User: The target is YhcF, a GntR-family transcriptional regulator from Bacillaceae, possibly just one domain of it: MTPSFNDDQTIYRQIAHGIENQILGHVFNAEDKLPSLREQALELEVNINTITKSYNVLLDEELIEKRRGLGFFVTSTAYQAILSKRRRQFFETVVPRIKKDMSLLQIETEELVKALIHEQEK

The starting binder is an antibody Fv: VH: QVQLVQSGAEVKKPGSSVKVSCKASGGTFKYYVVIWVRQAPGQGLEWMGRIIVANGLTNYAQKFQGRVTITADKSTTTAYMELSSLRSEDTAVYYCARGVFLYDYILIRDWGQGTLVTVSS VL: DIQMTQSPSTLSASVGDRVTITCRASQSILDYLAWYQQKPGKAPKLLIYKASNLRSGVPSRFSGSGSGTEFTLTISSLQPDDFATYYCQQFFLLPDTFGQGTKLEIK

The predicted pose of the binder on its target:
Amino acid sequence: MTPSFNDDQTIYRQIAHGIENQILGHVFNAEDKLPSLREQALELEVNINTITKSYNVLLDEELIEKRRGLGFFVTSTAYQAILSKRRRQFFETVVPRIKKDMSLLQIETEELVKALIHEQEK
Amino acid sequence: QVQLVQSGAEVKKPGSSVKVSCKASGGTFKYYVVIWVRQAPGQGLEWMGRIIVANGLTNYAQKFQGRVTITADKSTTTAYMELSSLRSEDTAVYYCARGVFLYDYILIRDWGQGTLVTVSS
Amino acid sequence: DIQMTQSPSTLSASVGDRVTITCRASQSILDYLAWYQQKPGKAPKLLIYKASNLRSGVPSRFSGSGSGTEFTLTISSLQPDDFATYYCQQFFLLPDTFGQGTKLEIK
Repeated sequence: MTPSFNDDQTIYRQIAHGIENQILGHVFNAEDKLPSLREQALELEVNINTITKSYNVLLDEELIEKRRGLGFFVTSTAYQAILSKRRRQFFETVVPRIKKDMSLLQIETEELVKALIHEQEK
Repeated sequence: QVQLVQSGAEVKKPGSSVKVSCKASGGTFKYYVVIWVRQAPGQGLEWMGRIIVANGLTNYAQKFQGRVTITADKSTTTAYMELSSLRSEDTAVYYCARGVFLYDYILIRDWGQGTLVTVSS
Repeated sequence: DIQMTQSPSTLSASVGDRVTITCRASQSILDYLAWYQQKPGKAPKLLIYKASNLRSGVPSRFSGSGSGTEFTLTISSLQPDDFATYYCQQFFLLPDTFGQGTKLEIK
């Protein structure tokens, strides 16, 4: 439950999303071993059942795999699968929401572009 | 629980370098993000940089770019921060901290005890 | 870099008082804000993350609110252990930056 106070997602989905972000950020790469369920529960200070649910989300999407007696590993397809899914979500959901808000707020495309490239001056 | 134990206080001359160590225990070091923060006497906290231990990726605040080097040694579970070309204004307590990856951010959860570095002529 | 400005710089209060410390960001940081407590000679201690989430083990008299550029830390009934310096920190964009601190003193 890490992204915001107003997010309706459950804690285990947020943990799974966080692991996807670590794969996208190359903290975990293909064939890397993830922390065990117990190690993650200790590190994130959450119940081990919550970590189990999180890992099941990742397993169901084939982003990780369990190797008998060895633990959980990032699959060779995980990075591209996550990248494609997240790009699709961005352009199919986030961008249309932005367009709708821009219409309501009378924000022109040029105004948005200027805000996106404007960085705080000293 | 996670513990971060830093090297002892140092007195340095201007123009020299200092290398502070941060020994970790109580977790799996290769999954750590190690963050360095300093605090000049009577002043606030200043973020210096970080290392993602798993892949060695570092990020530095622009103020320290070119003078700071952060490293990690997985075999000794120790992170290091080296600051070169020291000046008197670098006198501060230097903290290492452990960050934990959550959702889309890194959250500082554990701090070392701090290392006083005094720069004087 | 995103500048974080706290107010007040120093706050005097008595045990039992309700106090509020504010933190303003120079640009929107959504809710990517943490609050820390630091006592003299000690390392900082995380109280609140993502603007309003209380870290496990932190007393419920602490609360945080806000989003965008304006944030508050509230202590509903001060205890003797709460007299310390408090820092906000943004973690929206690198480099992370801290507010200058608010020293909470006994009146």

Where does it sit?

Advisor: I label the binder's heavy and light chains HC and LC, numbering each sequentially rather than by an antibody scheme. All structures and binding effects here are calculated, not measured.

In CDR-H1, HC T28 hydrogen-bonds to target E39, while HC Y31 lies against target F28 and P35 and bonds to the K33 backbone. In CDR-H2, HC I52 and HC N55 meet the target loop around H26 and V27. In CDR-H3, HC F101 and HC Y103 rest along the target helix spanning Q14 to Q22, and HC R109 bonds to the backbone of target E43.

User: What does HC N55R do?

Advisor: Predicted affinity increases. The asparagine hydrogen-bonds to the backbone of target H26. The arginine instead lies along target V27 and N29 and forms a salt bridge with D32, and the pose shifts. Its length and positive charge probably suit this acidic spot on the loop. This variant becomes the incumbent, the best design so far and the base for further mutations.

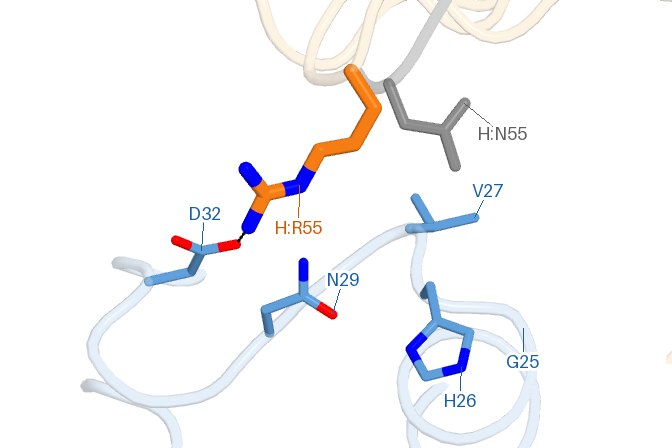
HC N55R near target H26, V27, N29 and D32, with the old side chain gray, the new one orange and target residues blue. These views use one predicted model apiece and draw its polar contacts as dashes; the text goes by what most predictions agree on, which may be fewer bonds.

User: And HC I52Y, in the same loop?

Advisor: Predicted affinity rises, so the tyrosine is carried forward. Both residues pack against target V27, and no new partner accounts for the gain. The broad ring may simply cover the valine better.

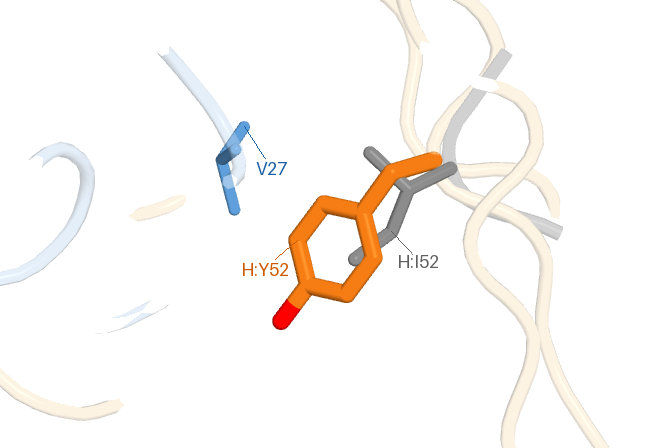
HC I52Y beside target V27.

User: What about HC R98S, HC L102F and HC Y103F together?

Advisor: With this CDR-H3 trio, predicted affinity increases, and all three join the incumbent. HC L102 only grazes target L44, whereas the phenylalanine nestles against target P3, Q14 and I15. HC F103 keeps the tyrosine's packing on target Q14 and H17 and its backbone hydrogen bond to N21. HC S98 gives up the salt bridge to target E43, but HC R109 gains one there. The added nonpolar packing is a plausible cause, though no mutation can be credited alone.

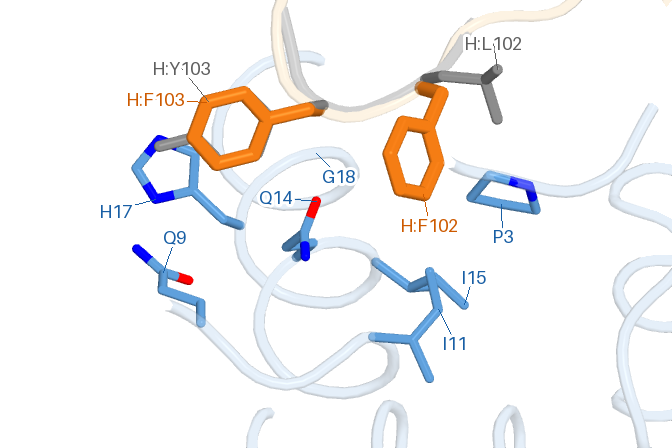
HC L102F and HC Y103F with target P3, Q14, I15 and H17.

User: How does the combination of HC Y31K, HC R55H and HC F103S fare?

Advisor: Predicted affinity falls sharply, and the incumbent stays. The variant has no reliable pose, so I can only describe what it puts at risk. HC Y31 packs against target F28, L34 and P35 and bonds to the K33 and L34 backbone. HC R55 pairs with target D32, and HC F103 covers target Q14 and H17. Losing both rings and the arginine could weaken all these patches at once.

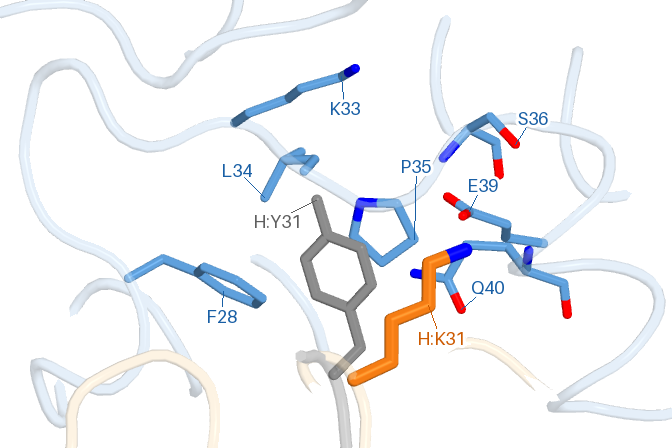
HC Y31K, laid onto the earlier design's pose, near target F28, K33, L34 and P35.

User: What happens with HC G99A?

Advisor: There is a large decrease in predicted affinity, and the glycine is kept. It just brushes target E43, and the alanine has no lasting contact. The effects appear elsewhere: HC R55 loses its packing on target V27, HC F101 loses G18, and HC F102 trades Q14 for L44. I infer that CDR-H3 needs glycine's small size or backbone freedom to seat itself.

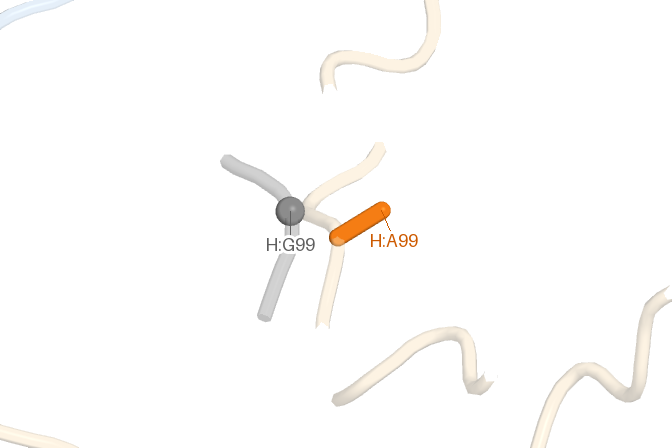
HC G99A, with no target residue close enough to be drawn.

User: And HC F103V?

Advisor: Predicted affinity decreases, so the incumbent holds. Valine retains the contact with target Q14 and the backbone bond to N21, but no longer reaches H17. Next door, HC F102 slips from target Q14 and I15 to L44. The ring at HC 103 seems both to span the helix surface and to steady its neighbor.

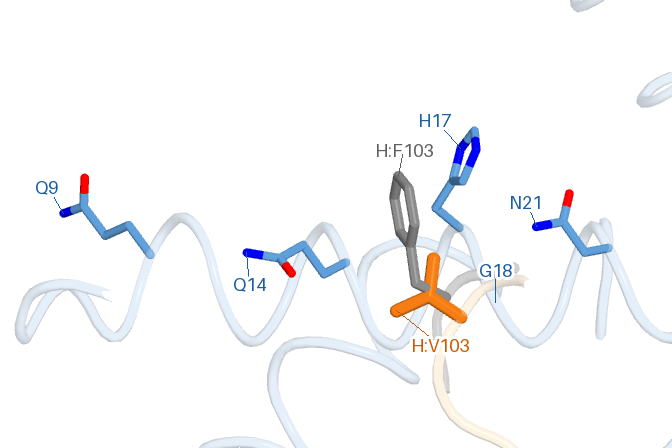
HC F103V near target Q14, H17 and N21.

User: What comes of HC V33A, HC F101I and LC L93I?

Advisor: Predicted affinity falls steeply, and none is adopted. No dependable pose emerges. In the incumbent, HC F101 lies over target G18, N21 and Q22, while HC V33 and LC L93 make no steady target contact. A glycine leaves a helix surface open to a flat ring, which branched isoleucine may fit poorly. The other mutations could also matter by altering loop support.

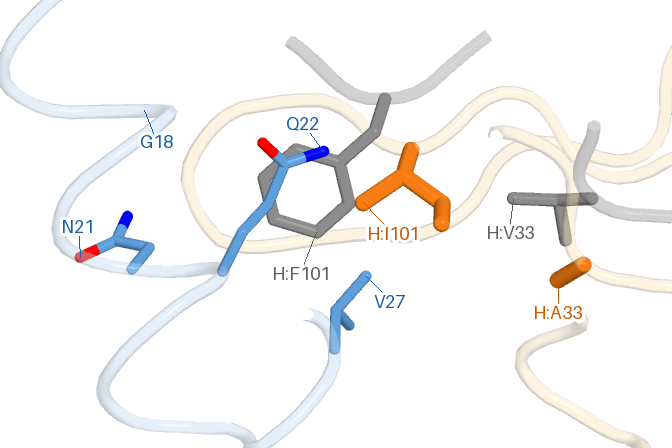
HC F101I and HC V33A with target G18, N21, Q22 and V27.

User: What does HC Y52G give?

Advisor: A large fall in predicted affinity, so the tyrosine stays. Glycine removes the side chain that packs on target V27, and the complex cannot be placed with confidence. Tyrosine ahead of isoleucine, with glycine far behind, suggests that bulk over this valine matters. Glycine may also loosen CDR-H2.

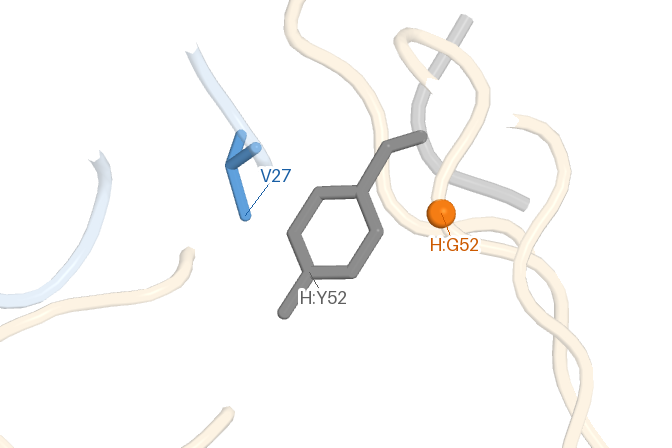
HC Y52G next to target V27.

User: How about HC Y31F, HC R109W and LC S52T?

Advisor: Predicted affinity decreases greatly, leaving the incumbent unchanged, and the pose is uncertain. Phenylalanine lacks the hydroxyl with which HC Y31 can bond to the target's K33 and L34 backbone. HC R109 packs on target M1, bonds to the E43 backbone and forms salt bridges with E43 and E45, a charge pairing tryptophan cannot supply. LC S52 has no steady contact. Either HC mutation could explain the loss, but this variant cannot separate them.

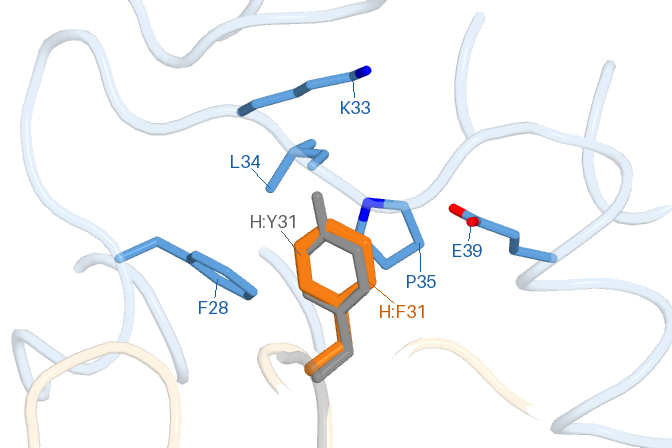
HC Y31F near target F28, K33, L34 and P35.

User: What is the effect of HC F102W?

Advisor: Predicted affinity is essentially unchanged, and the incumbent keeps its phenylalanine. Tryptophan still touches target P3 and I15, loses Q14, and reaches F5, I11, L44 and V46. This nonpolar pocket appears to have room for a larger ring, though the contacts do not explain why the wider reach brings no gain.

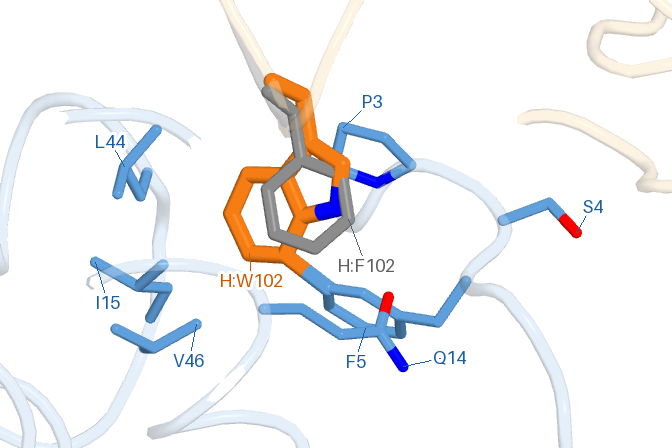
HC F102W among target P3, F5, Q14, I15, L44 and V46.

User: And HC F101I with HC F103L and LC S28D?

Advisor: Here predicted affinity falls a long way, with no trustworthy pose, and the variant is set aside. The HC rings normally cover target Q14, H17, G18, N21 and Q22, while LC S28 only skims target E119. The aliphatic replacements remain hydrophobic, so shape may be the problem, and aspartate could be repelled by the glutamate. Both variants containing HC F101I fare badly, but neither isolates it.

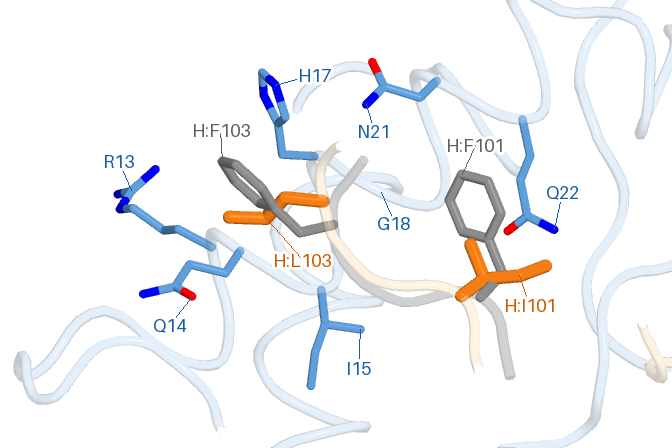
HC F101I and HC F103L along target Q14, H17, G18, N21 and Q22.

User: What about HC G99K, HC F101E and HC F103M?

Advisor: The decrease in predicted affinity is large, and the incumbent remains. Without a credible pose, the new contacts are unknown. Lysine replaces the glycine near target E43, where even alanine is costly. Glutamate puts a charge where a ring covers target G18, N21 and Q22, and flexible methionine replaces the ring on Q14 and H17. Any of these might unseat CDR-H3.

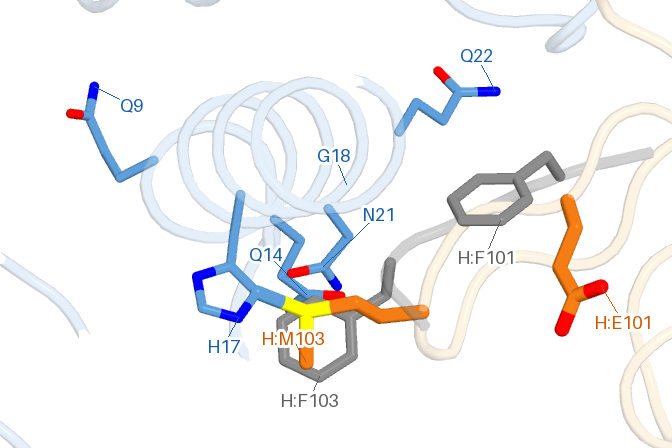
HC F101E and HC F103M near target Q14, H17, G18, N21 and Q22.

User: How does HC Y31G do?

Advisor: Predicted affinity falls markedly, so HC Y31 is retained. The model finds no convincing pose. Glycine can offer neither the ring against target F28, L34 and P35 nor a side-chain bond to the K33 and L34 backbone. This lone mutation supports the tyrosine's importance, without separating ring, hydroxyl and loop stiffness.

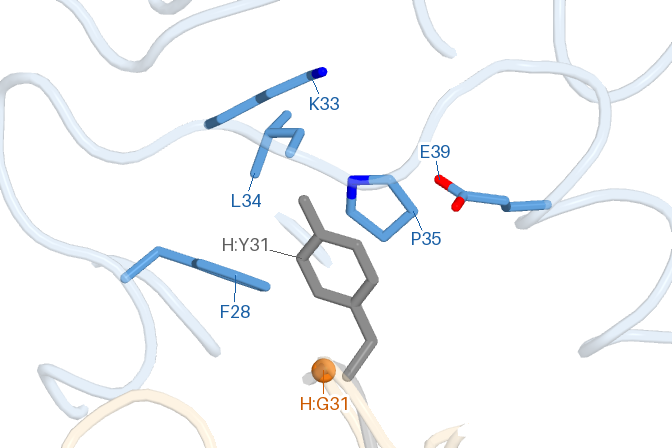
HC Y31G, laid onto the earlier design's pose, by target F28, K33, L34 and P35.

User: And HC L57T, HC F102L and LC Y49M?

Advisor: Predicted affinity decreases heavily, the pose is unresolved, and none is carried forward. In the incumbent, HC L57 packs on target V27, and HC F102 on target P3, Q14 and I15. LC Y49, a framework residue, lies against target M1 and bonds to the T2 backbone. Each replacement offers less bulk, so weaker packing is a likely cause, though their shares are unknown.

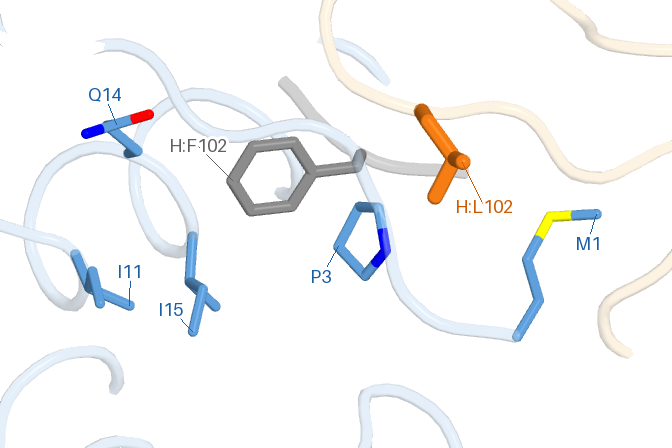
HC F102L near target M1, P3, Q14 and I15.

User: Which design is best overall?

Advisor: The incumbent carrying HC I52Y, N55R, R98S, L102F and Y103F. Its predicted affinity is far above that of the start, and its interface is modelled with confidence.

Its sequence is: VH: QVQLVQSGAEVKKPGSSVKVSCKASGGTFKYYVVIWVRQAPGQGLEWMGRIYVARGLTNYAQKFQGRVTITADKSTTTAYMELSSLRSEDTAVYYCASGVFFFDYILIRDWGQGTLVTVSS VL: DIQMTQSPSTLSASVGDRVTITCRASQSILDYLAWYQQKPGKAPKLLIYKASNLRSGVPSRFSGSGSGTEFTLTISSLQPDDFATYYCQQFFLLPDTFGQGTKLEIK

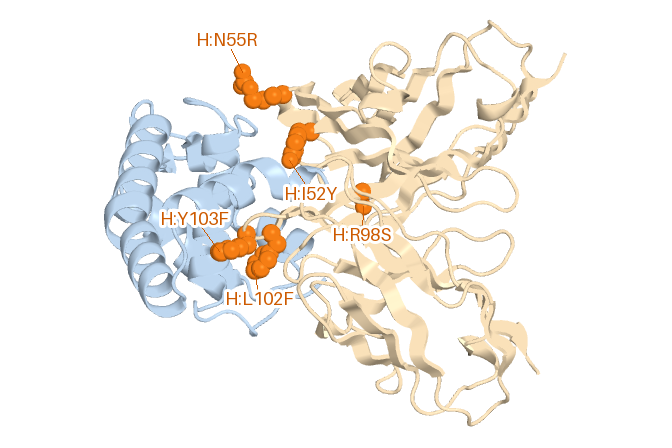
The whole final complex, target pale blue and binder pale orange, with side chains that differ from the start as orange spheres.

User: So what does this target want from a binder?

Advisor: The predictions favor aromatic rings along the target's Q14 to Q22 helix: phenylalanine at HC 103, phenylalanine or tryptophan at HC 102, and probably phenylalanine at HC 101, with glycine at HC 99. On the neighboring target loop, they favor tyrosine at HC 31 against F28 to P35, tyrosine at HC 52 over V27, and arginine at HC 55 for D32. HC R109 against target E43 and E45, HC L57 on V27 and LC Y49 at the target's N-terminus also look worth keeping, though none is tested alone.

They argue against shrinking the rings at HC 31, 52 and 103, adding even a methyl group at HC 99, or assuming that more contacts mean higher predicted affinity.